The starting design was an antibody Fv modelled against a CRM domain-containing protein from Verrucomicrobiota. Nothing was measured in a lab: the structures and the verdict on each edit both came from computer prediction.

Target: MSDGLNAKLPGPLLRRLKSMGQLLPPTLMIGKQGLSPEFMRSLDAELEGRELVKIKFTAFKAEKKELVKKLALDSSSHLVMRVGNVAVLYRQNSDAAKRRISG

Starting design, numbered sequentially along each chain: VH: DVQLQESGPSLVKPSQTLSLTCSVTGDKFGFDAKSWIRKFPGNRLEYMGYVDYGGKASYNPSLKSRISITRDTSKNQYYLDLNSVTTEDTATYYCANTMLSYWGQGTLVTVSA VL: DIVLTQSPATLSVTPGNSVSLSCRASQSVRRELHWYQQKSHESPRLLIKYSSRRQSGIPSRFRGRGRGTRFRLSINSVETEDFGMYFCQQGNNDPWTFGGGTKLEIK

A model of the two together, with the target as the first chain:
Amino acid sequence: MSDGLNAKLPGPLLRRLKSMGQLLPPTLMIGKQGLSPEFMRSLDAELEGRELVKIKFTAFKAEKKELVKKLALDSSSHLVMRVGNVAVLYRQNSDAAKRRISG
Amino acid sequence: DVQLQESGPSLVKPSQTLSLTCSVTGDKFGFDAKSWIRKFPGNRLEYMGYVDYGGKASYNPSLKSRISITRDTSKNQYYLDLNSVTTEDTATYYCANTMLSYWGQGTLVTVSA
Amino acid sequence: DIVLTQSPATLSVTPGNSVSLSCRASQSVRRELHWYQQKSHESPRLLIKYSSRRQSGIPSRFRGRGRGTRFRLSINSVETEDFGMYFCQQGNNDPWTFGGGTKLEIK
Repeated sequence: MSDGLNAKLPGPLLRRLKSMGQLLPPTLMIGKQGLSPEFMRSLDAELEGRELVKIKFTAFKAEKKELVKKLALDSSSHLVMRVGNVAVLYRQNSDAAKRRISG
Repeated sequence: DVQLQESGPSLVKPSQTLSLTCSVTGDKFGFDAKSWIRKFPGNRLEYMGYVDYGGKASYNPSLKSRISITRDTSKNQYYLDLNSVTTEDTATYYCANTMLSYWGQGTLVTVSA
Repeated sequence: DIVLTQSPATLSVTPGNSVSLSCRASQSVRRELHWYQQKSHESPRLLIKYSSRRQSGIPSRFRGRGRGTRFRLSINSVETEDFGMYFCQQGNNDPWTFGGGTKLEIK
């Protein structure tokens, strides 16, 4: 089993992340341009700085369930929750000094 | 399962336009960009540019005056046009998705008189 | 353009031994450095994203590390299927650029 995306989050951490995620404002939006290199770069920067990121769908609302899985894979992150037209992704910073969320 | 396949001529004369097609199959959730990358003799890779799902393109500045990348949503096809080619454009041309995690098989294009 | 310099250009190794491949960027690319394998007559295969995040299906003997300007790909106990070309690629700045590659060959 790889050390990366395929490892499941511990249950207590996941519950904590969901709790924190409910309070987050969305900081990124997925519009008609889809998953462009520019969007993926912005997502990576947000994950590196915040570890827990909320994304809002302004397009692709019918496809969002599968699209969030693709986003998690492509950003090497975990899908924490998806409610309505928002999704929360988590990626622990590989630099321990920059971690904001203990788990 | 996502598959990308490049197609087009294998031989192009100098000063002509190189035109290639990337056909995408099995991509139910293909809301990402498609990129073109080429590999020169001698193993040098060059990222050429992309077109995103909404049709907006972005190009390597070294090619900007000669390159066009477009898409046809009804055919799930993505196109590369490279104008005014020279023998230095001889390369294997690949299409790939945004994260470069799925690549086509590549197509060798030789530019020769 | 950000220049990625890979070294060595060629690395000869007996299967079972371990190797480390280097990629150096001309300026910081943070952790947006990715590694690819390309065997003869095949397309590039993504091994590692974001410096250290191994892709699904990639054996655990492949490990990446580094940030900023200096990156390494390690292969612990090289297997015969590992021989081929290895490229690094940065996604931090436009245009995206690739390193010149390291050829891993049997000694």

The heavy chain sat on the target's Q33–S36 loop and on P37, just beyond it. Heavy-chain F31, Y53 and T98 hydrogen-bonded to the loop's backbone, and F31 also lay against target F60, E63 and L67. The light chain covered a more polar surface, from target R41 and D44 across to S76 and R91.

## Candidate 1: two arginines

The edits were light-chain R30→L + R53→H. R30 had grazed target D44 and A45, while R53 had rested on target S76 and the like-charged R91 and bonded to the Q92 backbone.

The pair was predicted to be harmless but no improvement, so the starting design remained the running best. Light-chain L30 made no lasting contact, and H53 kept target S76 and hydrogen-bonded to N6. Neither arginine seemed essential.

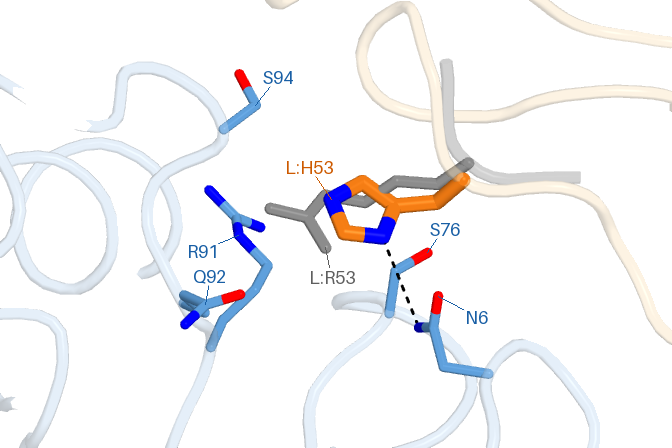
Light-chain R53→H near target N6, S76 and R91, with the old side chain gray, the new one orange and target residues blue. The close-ups each come from a single predicted structure, whose polar contacts are dashed; the text goes by what most predictions agree on, which may be fewer bonds.

## Candidate 2: entering CDR-L2

In light-chain K49→P + Y50→H, the lysine had hydrogen-bonded to the backbone of target L73 and D74, and the tyrosine had lain against target D44 and S75.

This candidate came out behind in the prediction and was dropped. Light-chain H50 bonded to target D44, but P49 only brushed S76, and light-chain G91 lost its bond to target R41. Proline cannot donate hydrogen bonds, which may explain part of the loss.

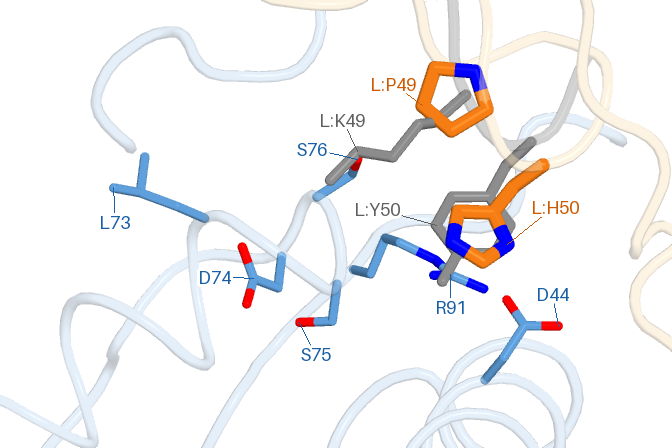
Light-chain K49→P + Y50→H beside target D44, L73, D74 and S75.

## Candidate 3: aromatics and arginines

Heavy-chain F31→Y + light-chain S52→R + R53→F came next. F31 had occupied the target's F60/E63/L67 patch, S52 had no regular partner, and R53 had faced target R91.

The combination was predicted to be helpful and became the running best. Heavy-chain Y31 kept the old contacts. Light-chain F53 lay on target S76 and R91, while R52 took over the Q92 backbone bond and reached S94. An aromatic ring plausibly suits an arginine neighbour, though R52 brought its own positive charge near target R91, and no edit was isolated.

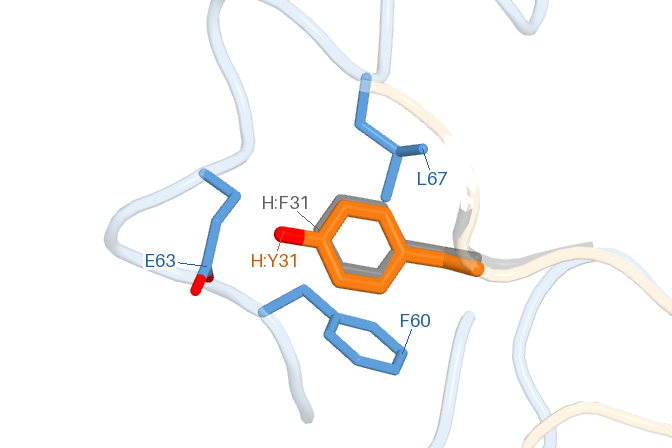
Heavy-chain F31→Y against target F60, E63 and L67.

## Candidate 4: larger heavy-chain residues

Heavy-chain F29→K + Y31→W + G54→H replaced residues that had touched target E66, the F60/E63/L67 patch and Q33, respectively.

The prediction barely moved, and the edits were not kept. Heavy-chain K29 formed a salt bridge with target E63, W31 spread to L35, E66 and K70, and H54 bonded to the K32 backbone. Heavy-chain D32 lost packing against target L35 and K70, perhaps offsetting those gains.

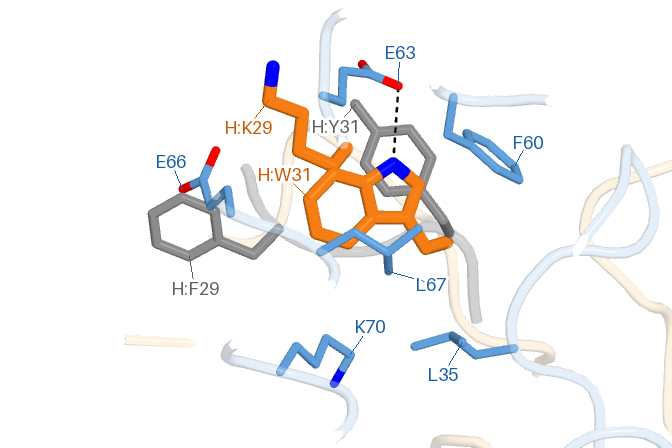
Heavy-chain F29→K + Y31→W among target F60, E63, E66, L67 and K70.

## Candidate 5: CDR-H2 and CDR-L3

The edits were heavy-chain G54→T + K56→G + light-chain N92→E. G54 had bonded through its backbone to target Q33, as had N92 to target R41; K56 had skimmed target Q33 and E38.

They came out far behind in the prediction and were discarded. Both backbone bonds disappeared, heavy-chain T54 pressed on target K32 and Q33, and G56 touched nothing steadily. Branched threonine may fit this turn poorly, although histidine had been tolerated.

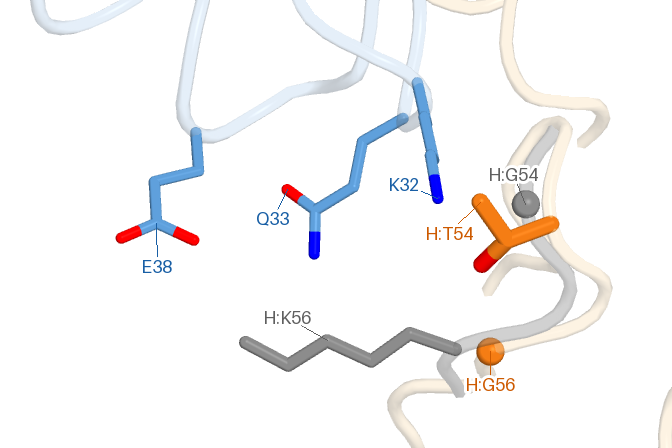
Heavy-chain G54→T + K56→G near target K32, Q33 and E38.

## Candidate 6: facing target R41 and D44

Before light-chain E32→L + G91→A + N92→K, the glutamate had sat near the like-charged target D44, and the other two had made backbone bonds to target R41.

The prediction put this candidate ahead, making it the running best. Light-chain L32 packed against target D44, while A91 and K92 only grazed R41. Relief of acid–acid repulsion was a likely reason, though the three edits were not separated.

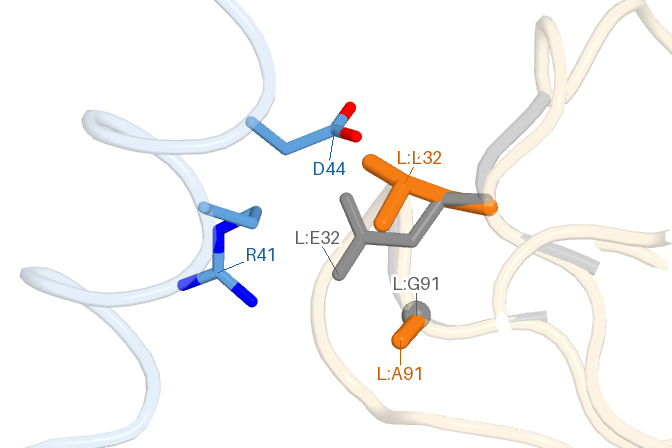
Light-chain E32→L + G91→A beside target R41 and D44.

## Candidate 7: CDR-H1 and CDR-L2

Heavy-chain G30→L + A33→Y + light-chain F53→L followed. G30 had brushed target L35, L67 and K70. A33 had bonded to the target L35 backbone and touched P37, and F53 had covered target L5, S76 and R91.

The set was predicted to be very harmful and was dropped. Heavy-chain L30 reached target K70, and light-chain L53 lost target R91. Heavy-chain Y33 lay on target S36 and P37, but heavy-chain positions 33, 53 and 98 all lost their bonds to the target loop. The tyrosine may have wedged the backbones apart.

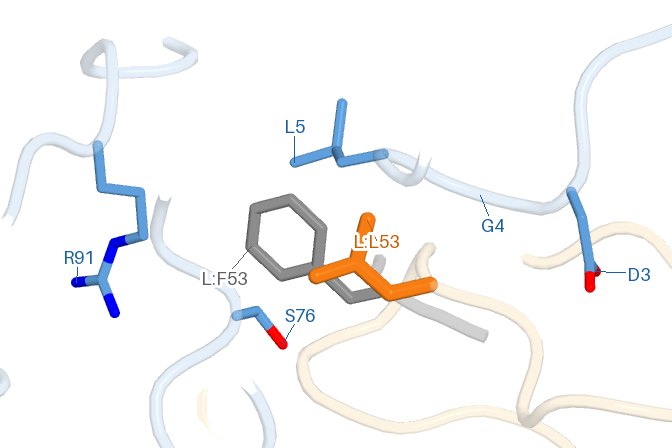
Light-chain F53→L near target L5, S76 and R91.

## Candidate 8: three separate sites

This candidate carried heavy-chain Y31→R + G54→F + light-chain K49→F. Y31 had filled its patch, by now also hydrogen-bonding to target E63. G54 had skimmed target K32 and Q33, and K49 had bonded to the target L73 backbone.

It fell far behind in the prediction and was discarded. No reliable binding arrangement emerged, so contacts could not explain the result. Losing the ring beside target F60 and L67 was one possible cause.

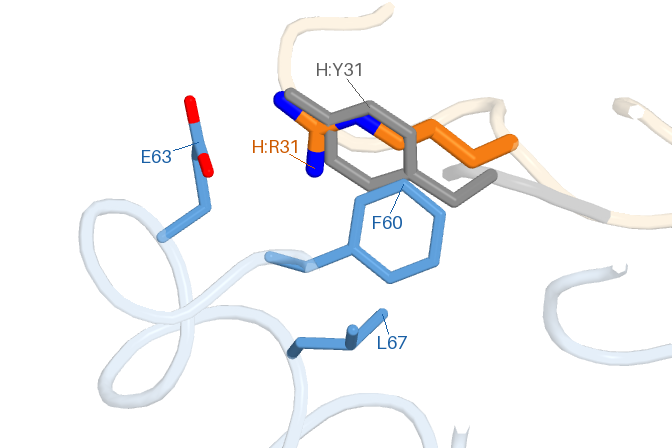
Heavy-chain Y31→R, overlaid on the running best's pose, with target F60, E63 and L67.

## Candidate 9: three serines

Heavy-chain K28→S + D52→S + K56→S removed three charges. K28 had no steady partner, D52 had hydrogen-bonded to target Q33, and K56 had formed a salt bridge with target E38.

The predicted effect was neutral, and the running best stood. Heavy-chain S28 stayed out of contact, while S52 and the S56 backbone bonded to target Q33. The salt bridge appeared dispensable.

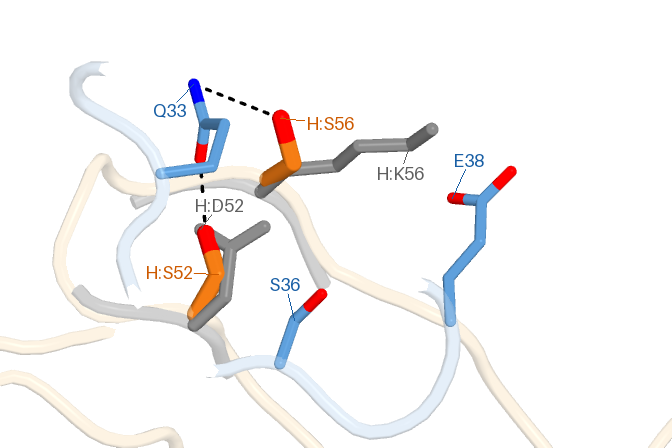
Heavy-chain D52→S + K56→S near target Q33, S36 and E38.

## Candidate 10: CDR-H1 and CDR-H2

In heavy-chain G30→R + D52→S, the glycine had lightly touched target L35, L67 and K70, and the aspartate had bonded to target Q33.

This pair came out ahead in the prediction and became the running best. Heavy-chain R30 found no stable partner, S52 kept its bond, and the G55 and K56 backbones gained bonds to target Q33. CDR-H2 may have settled better against that residue, but D52→S had also appeared in a neutral candidate, so the credit remained uncertain.

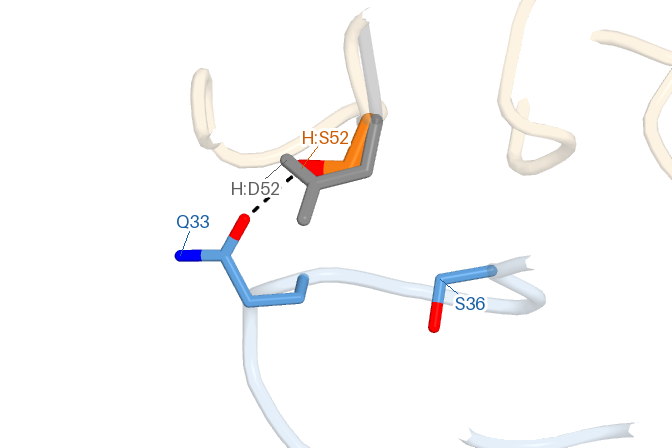
Heavy-chain D52→S beside target Q33 and S36.

## Candidate 11: the two CDR3 loops

Heavy-chain N97→S + light-chain N93→T altered one residue with no steady contact and another that had just reached target R41.

Both together were predicted to be harmless, without displacing the running best. Neither replacement held a contact, suggesting these side chains contributed little.

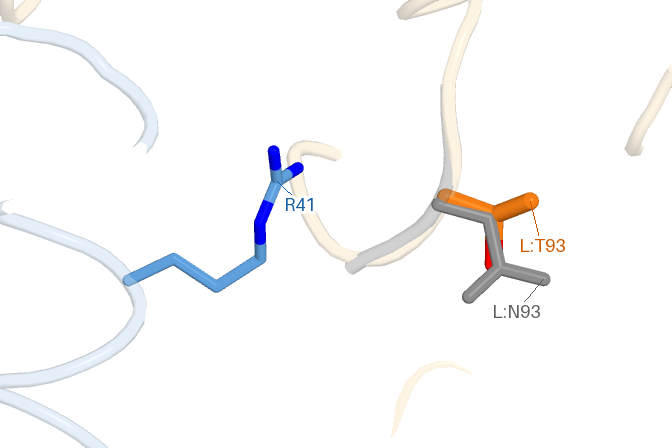
Light-chain N93→T near target R41.

## Candidate 12: around target P37 and K70

The edits were heavy-chain D32→F + Y50→M + T98→F. D32 had formed a salt bridge with target K70, and Y50 had rested on target P37. T98 had nestled against target L35–P37, bonding to the L35 backbone.

The prediction marked this as severely harmful, and it was dropped. With no dependable pose, the cause could only be guessed: phenylalanines would lose both polar interactions and might crowd the target loop.

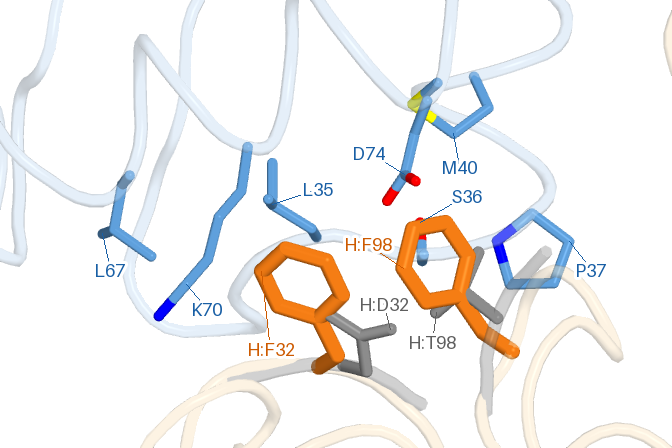
Heavy-chain D32→F + T98→F with target L35, S36, P37 and K70.

## Candidate 13: two histidines

Heavy-chain Y50→H + light-chain D94→H replaced the ring on target P37 and a salt bridge to target R41.

The candidate finished level in the prediction and was not kept. Heavy-chain H50 still covered target P37 and bonded to E38, which lost its bridge to heavy-chain K56. Light-chain H94 hydrogen-bonded to target R41. Histidine apparently covered both roles adequately.

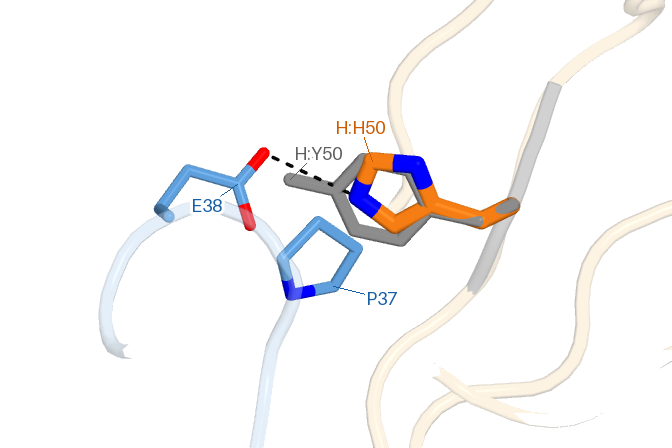
Heavy-chain Y50→H beside target P37 and E38.

## Candidate 14: positions 33 and 54

Heavy-chain A33→L + G54→D + light-chain R54→F changed the alanine against target L35 and P37, the glycine skimming K32 and Q33, and an arginine grazing target D3.

These edits landed far behind in the prediction and were discarded. Heavy-chain L33 met target S36 and P37, D54 met K32 and Q33, and light-chain F54 met target G4. Heavy-chain position 33 lost its bond to target L35, and S52, Y53 and G55 lost theirs to Q33. As in candidate 7, bulk at position 33 may have disrupted the backbone pairing.

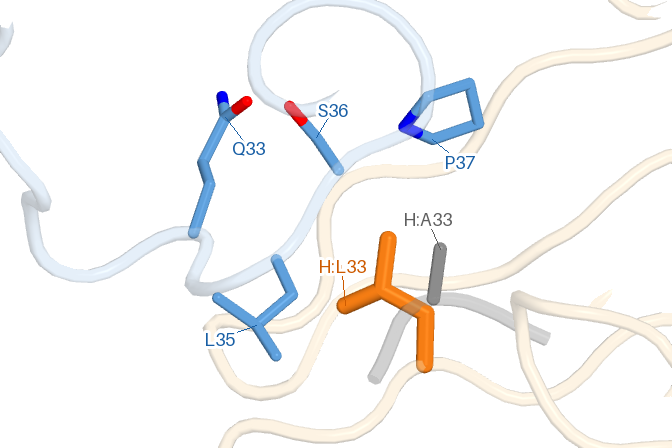
Heavy-chain A33→L against target Q33, L35, S36 and P37.

## Candidate 15: two lysines

Heavy-chain K28→Q + light-chain K92→Y exchanged residues that had only brushed target K70 and R41, respectively.

No real change was predicted, and the running best stayed. Both replacements remained just as peripheral, which probably explained the indifference.

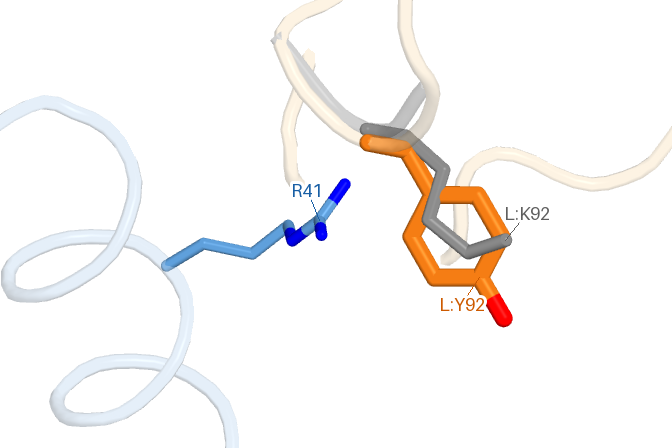
Light-chain K92→Y near target R41.

## What the predictions favor

Candidate 10 was the overall best, far ahead of the start in the prediction and with a confidently modelled interface. It carried heavy-chain G30→R + F31→Y + D52→S and light-chain E32→L + S52→R + R53→F + G91→A + N92→K.

Final design: VH: DVQLQESGPSLVKPSQTLSLTCSVTGDKFRYDAKSWIRKFPGNRLEYMGYVSYGGKASYNPSLKSRISITRDTSKNQYYLDLNSVTTEDTATYYCANTMLSYWGQGTLVTVSA VL: DIVLTQSPATLSVTPGNSVSLSCRASQSVRRLLHWYQQKSHESPRLLIKYSRFRQSGIPSRFRGRGRGTRFRLSINSVETEDFGMYFCQQAKNDPWTFGGGTKLEIK

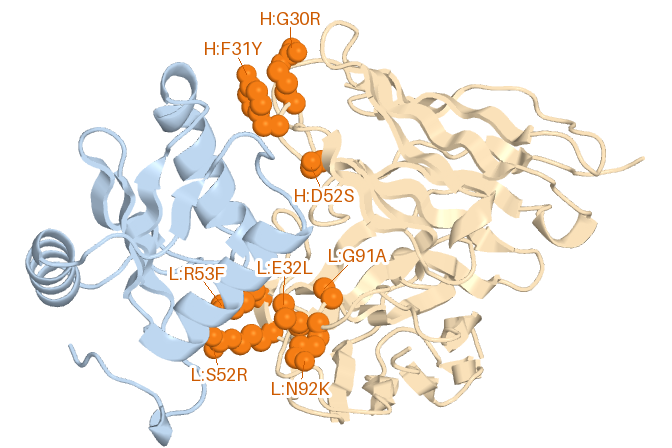
The final complex, with the target pale blue, the binder pale orange and side chains that differ from the start as orange spheres.

Because edits came in groups, single-position preferences remain inferences. The predictions favor a heavy chain that hydrogen-bonds closely to target Q33 and L35, with alanine at 33, serine or aspartate at 52 and threonine at 98. They favor an aromatic at heavy-chain 31 against target F60 and L67, a ring at 50 over P37, and aspartate at 32 facing K70.

On the light chain, they favor an uncharged residue at 32 beside target D44, lysine at 49 for the L73 backbone, phenylalanine at 53 against R91, and a polar partner for R41 at 94.

Above all, avoid bulk at heavy-chain 33 and edits that break the bonds to the target's Q33–L35 stretch. Glycine looks safest at heavy-chain 54, where histidine was the only replacement seen without a large predicted loss.